# Mutations in a nanobody against a YbhB/YbcL family protein

The target is a YbhB/YbcL family Raf kinase inhibitor-like protein.

Target sequence: MPSQYTCDGENISPPLEISGAPEETESFALIVDDPDAPGGVWDHWLAWNIPEDTAVIEEGVAPPGKAGTNSFGKTSYGGPCPPSGTHRYFFKLYALDSKLDIHSESPKNVLEGAMKGHILEQAKLVGLYRRSN

Starting nanobody, numbered sequentially along the chain: DVQLVESGGGSVQAGGSLRLSCAASGRTSSILLTAWFRQAPGKEREFVVAIRSKSGRTSYADSVKGRFTISVDNAKDTVYLQMNSLKPEDTAVYYCAALGLNFRVGKYIWYWGLGTQVTVSS

Backbone model:
């Protein structure tokens, strides 16, 4: 991952392109997390009810829809900041057959629970990041 | 801004115990996660244990599980590492690290102590 999307740079969200969603799609959800973090999985970015006609989420721009509380305690993107080694950052996009009726600012476990039974397709990108020592 | 100071390192024979302290000062309320790392000569720095500030959730490296215990004294802003049943393989410099908000740049970053030496003799 380029450093501008990390704690070593501007710490802004990367651009995302959305294509190939099933016709039945009513919304998208986005989960960004790091399973390699010390102390367990660290959630970086949570969003849902992203409109089905969304083709691009621009660099540094919040997705339309609802935002969840990440492991930083924020609803905005939190960039990679690994304390050591190279970490894997999973950008997971879900095409859903409905909009979700959960409280804004909900954490990942609530979002994942609400998505159960509604996932039409999912896509995953993996970003790698290591800090300069 | 956060400063971390480790103490409690020293020399001990195999099977012995040591208790390390990590005293935090400055904007300690911004700390989300405190962790211990260690580095032996010629090896990469490795994770030992972490504790999340709000939940108290802990995570231990497999090599220290059952022997090491992390605890917190919130009144003193101090994190402790109780190390029991020490082995020569535990010999390393132990570093305290914390993920906290840096208000100058508005980002969460890792703060590191200078380390404390632990030496375990057979």
């Amino acid at each position: 991952m380029p450093s501008q999307y990390t704690c070593d740079g501007e710490n802004i969200s990367p651009p995302l392109e959305i294509s190939g969603a099933p016709e039945e799609t009513e919304s998208f959800a986005l989960i960004v997390d790091d399973p390699d973090a010390p102390g367990g999985v660290w959630d970086h970015w949570l969003a849902w009810n992203i409109p089905e006609d969304t083709a691009v989420i621009e660099e540094g721009v919040a997705p339309p829809g609802k935002a969840g509380t990440n492991s930083f305690g924020k609803t905005s993107y939190g960039g990679p900041c690994p304390p050591s080694g190279t970490h894997r950052y999973f950008f997971k996009l879900y095409a859903l057959d409905s909009k979700l009726d959960i409280h804004s600012e909900s954490p990942k476990n609530v979002l994942e629970g609400a998505m159960k039974g509604h996932i039409l397709e999912q896509a995953k990108l993996v970003g790698l990041y290591r800090r300069s020592n | 801004d956060v400063q971390l100071v480790e103490s409690g390192g020293g020399s001990v024979q195999a099977g012995g115990s040591l208790r390390l302290s990590c005293a935090a000062s400055g904007r300690t309320s911004s700390i989300l996660l405190t962790a211990w790392f260690r580095q032996a000569p010629g090896k990469e720095r490795e994770f030992v244990v972490a504790i999340r500030s709000k939940s108290g959730r802990t995570s231990y490296a497999d090599s220290v599980k059952g022997r090491f215990t992390i605890s917190v004294d919130n009144a003193k802003d101090t994190v402790y590492l109780q190390m029991n049943s020490l082995k020569p393989e535990d010999t390393a410099v132990y570093y305290c690290a914390a993920l906290g908000l840096n208000f100058r740049v508005g980002k969460y970053i890792w703060y590191w102590g200078l380390g404390t030496q632990v030496t375990v003799s057979s």

All structures and binding effects described here are computed, and none has been measured.

## L33V

L33V leaves predicted affinity essentially unchanged, so the starting nanobody remains the working design. In CDR1, Leu33 rests against the target's Pro38 and Trp42. The shorter valine reaches only Trp42, suggesting that this position need not touch Pro38.

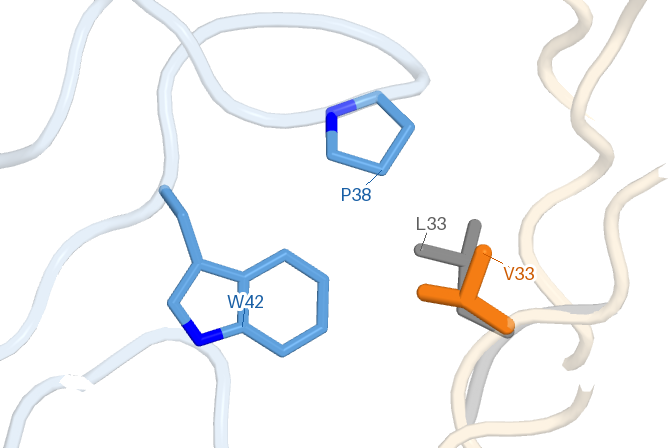
L33V beside Pro38 and Trp42, with the old side chain gray, the new one orange and target residues blue. Dashes in these pictures mark polar contacts in a single prediction; the description keeps to bonds found in a majority of the models.

## R52Y+S59L

R52Y+S59L is predicted to weaken binding greatly. In CDR2, Arg52 hydrogen-bonds to the backbone of target Val41 and lies against Trp42, while the binder's Ser59 contacts target Gly39. The mutant cannot be placed reliably. Larger nonpolar surfaces may suit this stretch of backbone poorly, but neither mutation is tested alone.

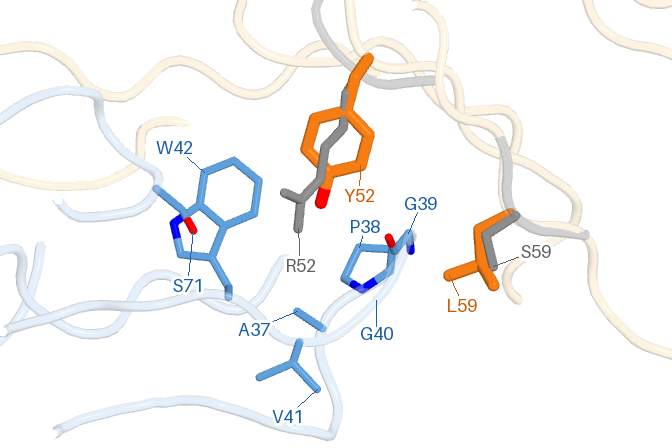
R52Y+S59L laid onto the earlier design's pose, near target Gly39, Val41 and Trp42.

## L32I+R57K+K107R

With L32I+R57K+K107R, predicted affinity decreases. Ile32 in CDR1 preserves the contacts with target Trp42 and Phe72, while Lys57 in CDR2 loses a faint touch on target Gly39. Arg107 in CDR3 still hydrogen-bonds to the backbone of target Cys7 and Gly9 but no longer meets Asn11. Although framework Phe37 gains target Pro38, these conservative changes together appear to worsen the fit.

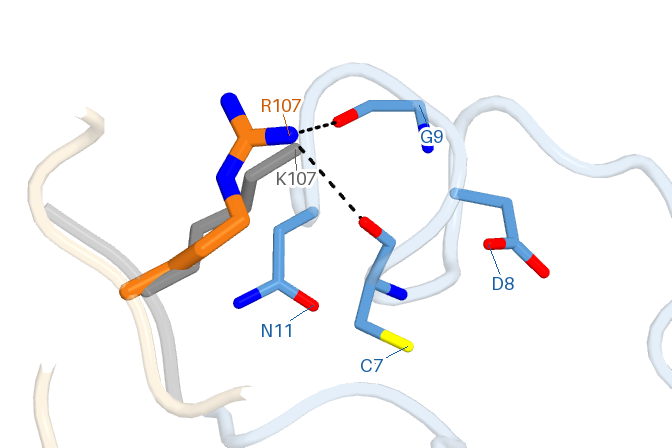
K107R with target Cys7, Gly9 and Asn11.

## W110Y

Predicted binding is about the same with W110Y, which is not adopted. Trp110 in CDR3 covers target Pro38, Cys81 and Pro83 and hydrogen-bonds to the Cys81 backbone. Tyrosine retains only Pro83, so an aromatic ring against that proline may be what matters most.

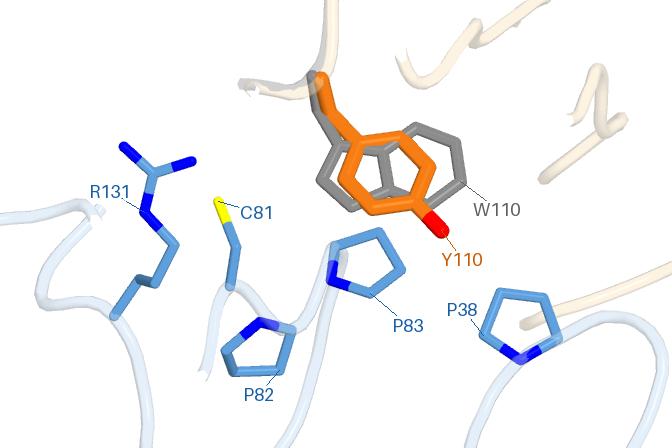
W110Y with target Pro38, Cys81 and Pro83.

## Y108I

Y108I sharply decreases predicted affinity. Tyr108 in CDR3 sits against target Phe72, and with isoleucine there is no dependable model of the complex. A branched aliphatic side chain probably cannot replace the contact between two aromatic rings.

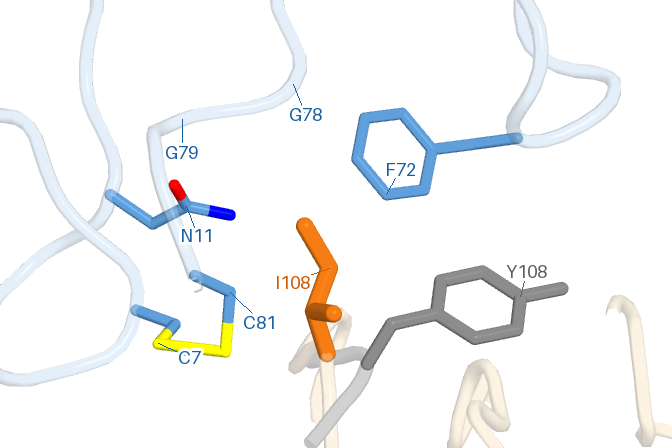
Y108I near target Cys7, Asn11 and Phe72.

## R104A+W110Y

R104A+W110Y has little effect on predicted binding, and the working design is unchanged. Neither arginine nor alanine at CDR3 position 104 makes a lasting target contact. The binder's Tyr110 again keeps only target Pro83, supporting the idea that a smaller ring suffices.

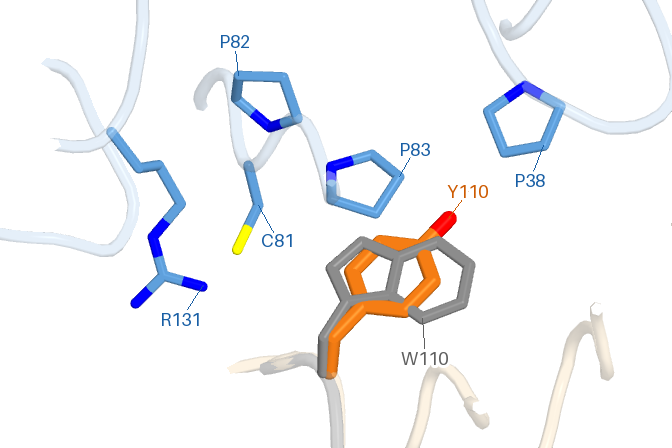
W110Y in the double mutant, with target Pro38, Cys81 and Pro83.

## R52L+S59Q+F103Y

R52L+S59Q+F103Y is predicted to strengthen binding and becomes the working design. The binder's Leu52 gives up the hydrogen bond to target Val41 and only grazes Gly39 and Trp42. Its Gln59, longer than serine, adds hydrogen bonds to the backbone of target Gly39 and Gly40. CDR3 position 103 has no stable contact before or after. Glycines leave their backbone accessible to an amide, making Gln59 a plausible contributor, though its effect is not isolated.

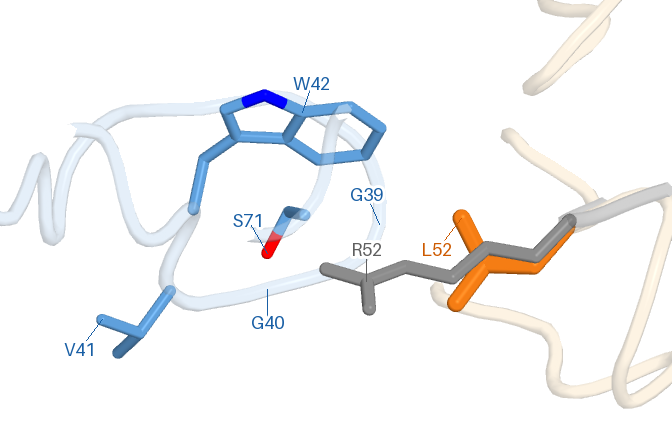
R52L with target Gly39, Val41 and Trp42.

## L32K+L99V+I109R

Predicted binding is much weaker with L32K+L99V+I109R. In the working design, Leu32 contacts target Trp42 and Phe72, while in CDR3 Leu99 meets target Trp42 and Ile109 brushes target Cys81. The mutant's placement is uncertain. Possible causes include a charge beside the aromatic rings, shorter reach at position 99 and an arginine near target Arg131.

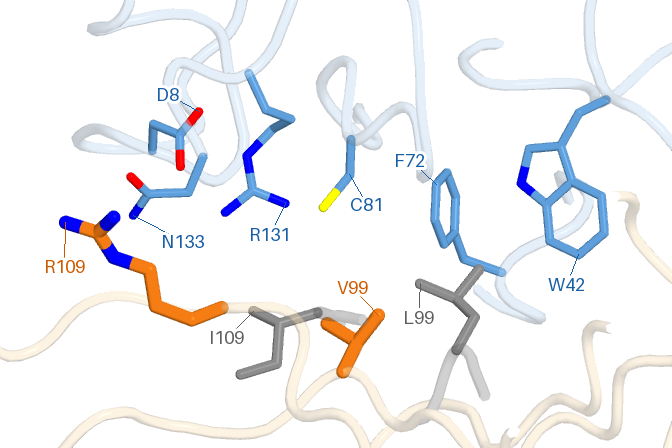
L99V+I109R with target Trp42, Phe72, Cys81 and Arg131.

## G106D

G106D increases predicted affinity and is carried forward. Neither residue at this CDR3 position touches the target consistently, so the contacts do not explain the gain. Aspartate might act through loop flexibility or overall charge.

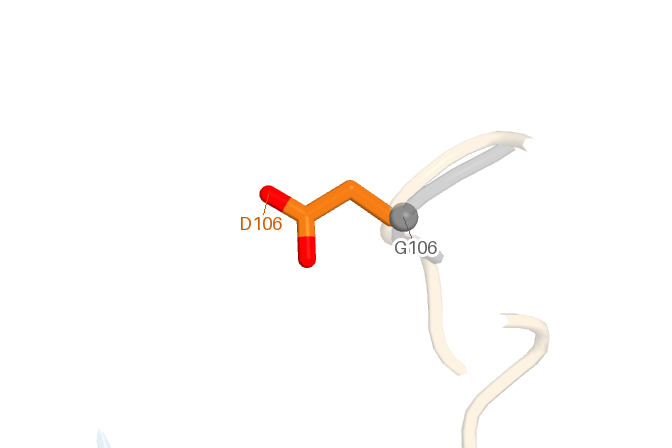
G106D, with no target residue close enough to be drawn.

## A50L

A50L is predicted to weaken binding. Ala50 in CDR2 fits against target Pro38, whereas leucine meets Gly39 instead. The binder also loses Leu52's contact with target Gly39, Gln59's hydrogen bond to target Gly40 and Trp110's contact with target Pro38. The extra bulk seems to disturb the fit around this whole loop.

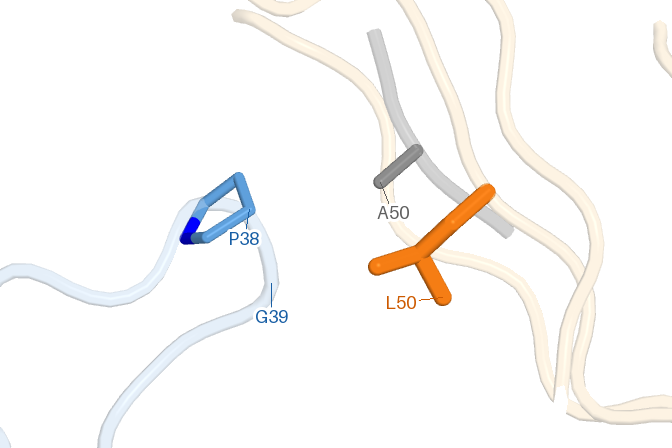
A50L with target Pro38 and Gly39.

## L52I+L99I

Predicted affinity decreases with L52I+L99I. The working design's Leu52 and Leu99 rest on target Gly39 and Trp42, respectively. Both contacts become marginal, and Ile99 adds only a glancing touch on target Phe72. Since hydrophobicity hardly changes, branching closer to the backbone probably spoils the packing at one or both sites.

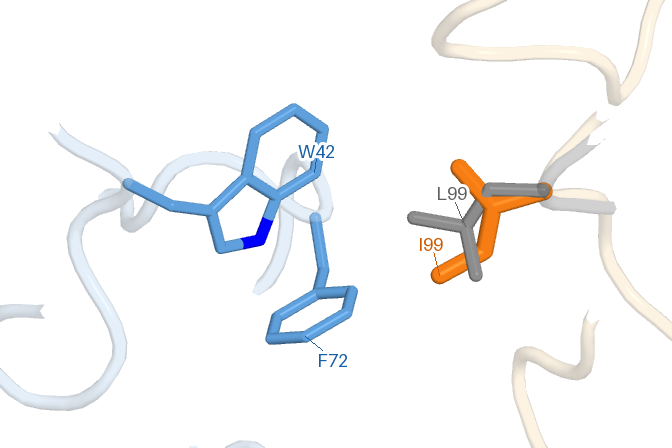
L99I with target Trp42 and Phe72.

## L33V

In the current working design, L33V makes predicted binding stronger and is kept. Valine again retains target Trp42 and releases Pro38, but now the binder's Phe37 gains target Ser84 and its Lys107 gains packing against target Cys7. The same mutation is neutral in the starting nanobody, so the intervening changes may let the complex settle differently around a smaller side chain.

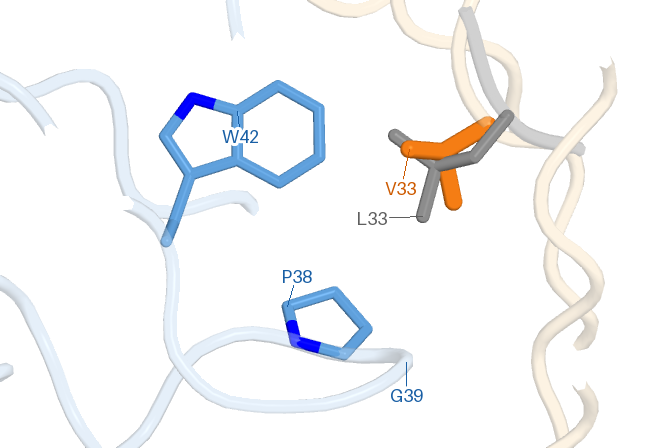
L33V with target Pro38, Gly39 and Trp42.

## W110I

W110I greatly decreases predicted affinity. It removes the ring system that spans target Pro38, Cys81 and Pro83, and no reliable binding arrangement emerges. Tyrosine is tolerated in the starting nanobody without the hydrogen bond to Cys81, so the missing aromatic face is the likelier cause.

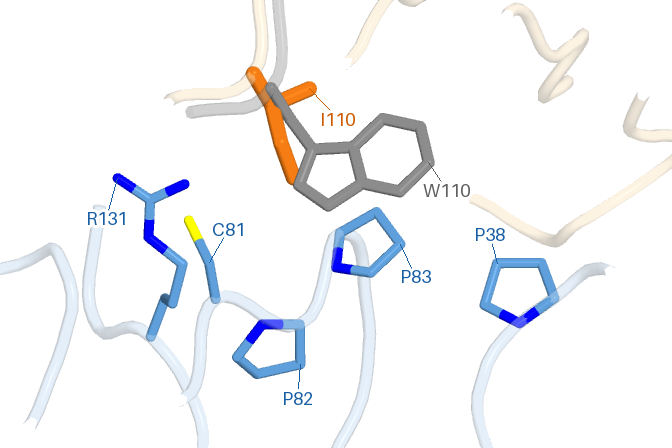
W110I with target Pro38, Cys81 and Pro83.

## V33Y+Y108F

With V33Y+Y108F, predicted binding is far weaker. The binder's Val33 and Tyr108 contact target Trp42 and Phe72, respectively, but the mutant's contacts cannot be assigned with confidence. Tyrosine may crowd a site that accepts valine or leucine, or position 108 may need its hydroxyl. This pair cannot separate the two possibilities.

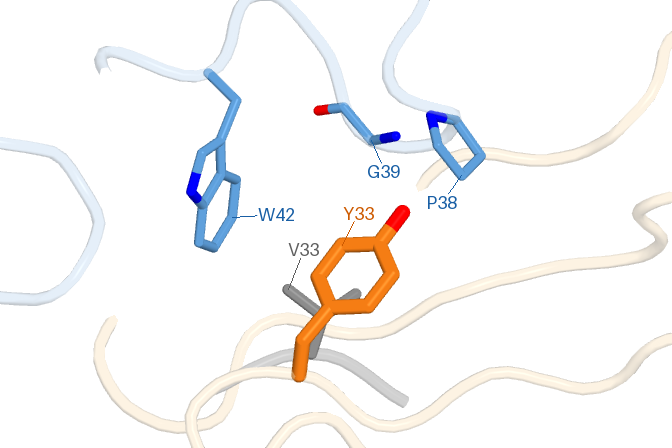
V33Y with target Pro38, Gly39 and Trp42.

## Y108L

Y108L is predicted to weaken binding severely. The ring that meets target Phe72 is gone, and the nanobody's position becomes uncertain. Leucine thus behaves like isoleucine, suggesting that hydrophobicity alone is insufficient here.

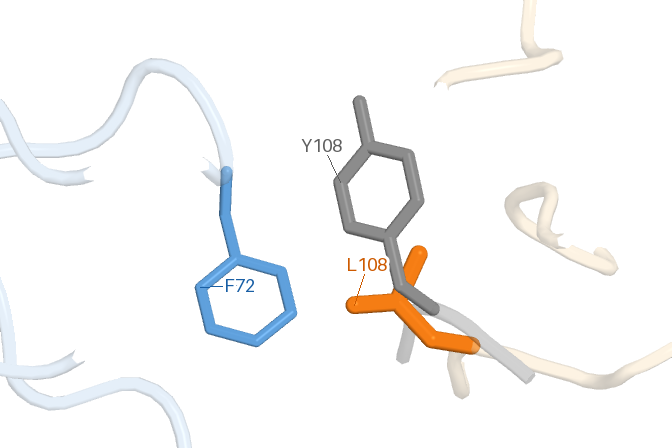
Y108L with target Phe72.

## R57Y+Y108H+I109V

R57Y+Y108H+I109V decreases predicted affinity. The working design's Arg57 hydrogen-bonds to the backbone of target Gly39, which tyrosine merely skims. In CDR3, His108 keeps a ring against target Phe72, and Val109 keeps a faint contact with target Cys81 but not Cys7. In the framework, Phe37 loses target Ser84 and Glu44 loses a salt bridge to target Arg130. Any of these losses could contribute.

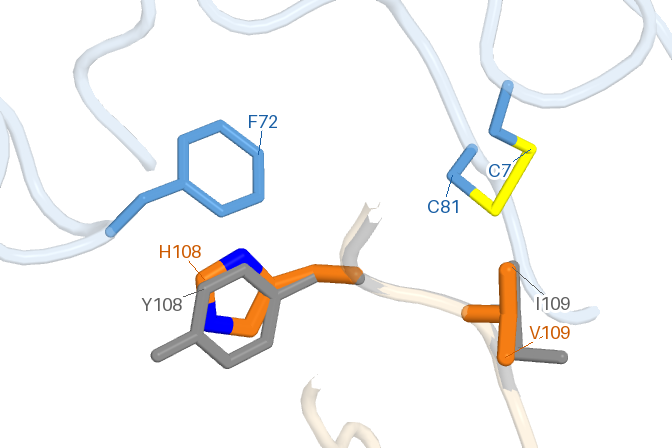
Y108H+I109V with target Cys7, Phe72 and Cys81.

## N102D+I109D

Predicted affinity increases with N102D+I109D, and both mutations join the working design. The binder's Ile109 only brushes target Cys7 and Cys81, whereas aspartate forms a salt bridge with target Arg131. CDR3 position 102 remains without a stable contact, and nearby Lys107 loses its packing against target Cys7. The new charge pair is a likely explanation, although a contribution from N102D cannot be excluded.

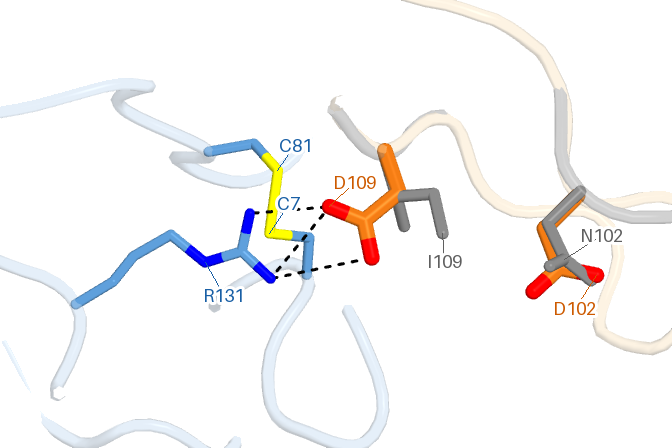
N102D+I109D with target Cys7, Cys81 and Arg131.

## L99P

L99P makes predicted binding much weaker and is discarded. The binder's Leu99 lies against target Trp42, but proline holds no contact and may also distort the base of CDR3. Its Lys107 regains packing against target Cys7, evidently without compensating.

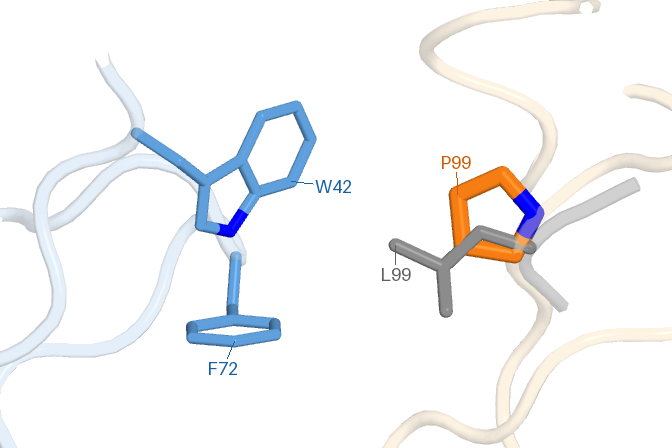
L99P with target Trp42 and Phe72.

## The final design

The best design carries L33V+R52L+S59Q+N102D+F103Y+G106D+I109D. Its predicted binding is far stronger than that of the starting nanobody, and its interface is modelled with confidence.

Final sequence: DVQLVESGGGSVQAGGSLRLSCAASGRTSSILVTAWFRQAPGKEREFVVAILSKSGRTQYADSVKGRFTISVDNAKDTVYLQMNSLKPEDTAVYYCAALGLDYRVDKYDWYWGLGTQVTVSS

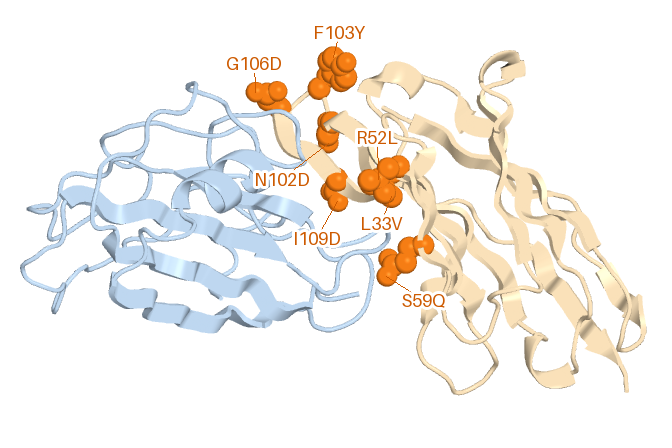
The final complex, with the target pale blue, the binder pale orange and side chains that differ from the start as orange spheres.

The predictions favor a closely fitted nonpolar core. Binder Leu32, Val33 and Leu99 surround target Trp42, and the binder's small Ala50 leaves room for target Pro38. Aromatic side chains are preferred at two CDR3 sites: tyrosine at 108 against target Phe72, and tryptophan or tyrosine at 110 against target Pro83.

Around this core, the favored designs offer polar partners: Gln59 for the backbone of target Gly39 and Gly40, Lys107 for that of target Cys7 and Gly9, and Glu44 and Asp109 for target Arg130 and Arg131. Aspartate at binder position 106 is also favored, without a steady contact.

The predictions argue against aliphatic replacements at binder positions 108 and 110, added bulk at 50 and proline at 99. Lysine at 32, tyrosine at 33 or 52, valine or isoleucine at 99 and arginine at 109 also warrant caution, though each appears only alongside other mutations.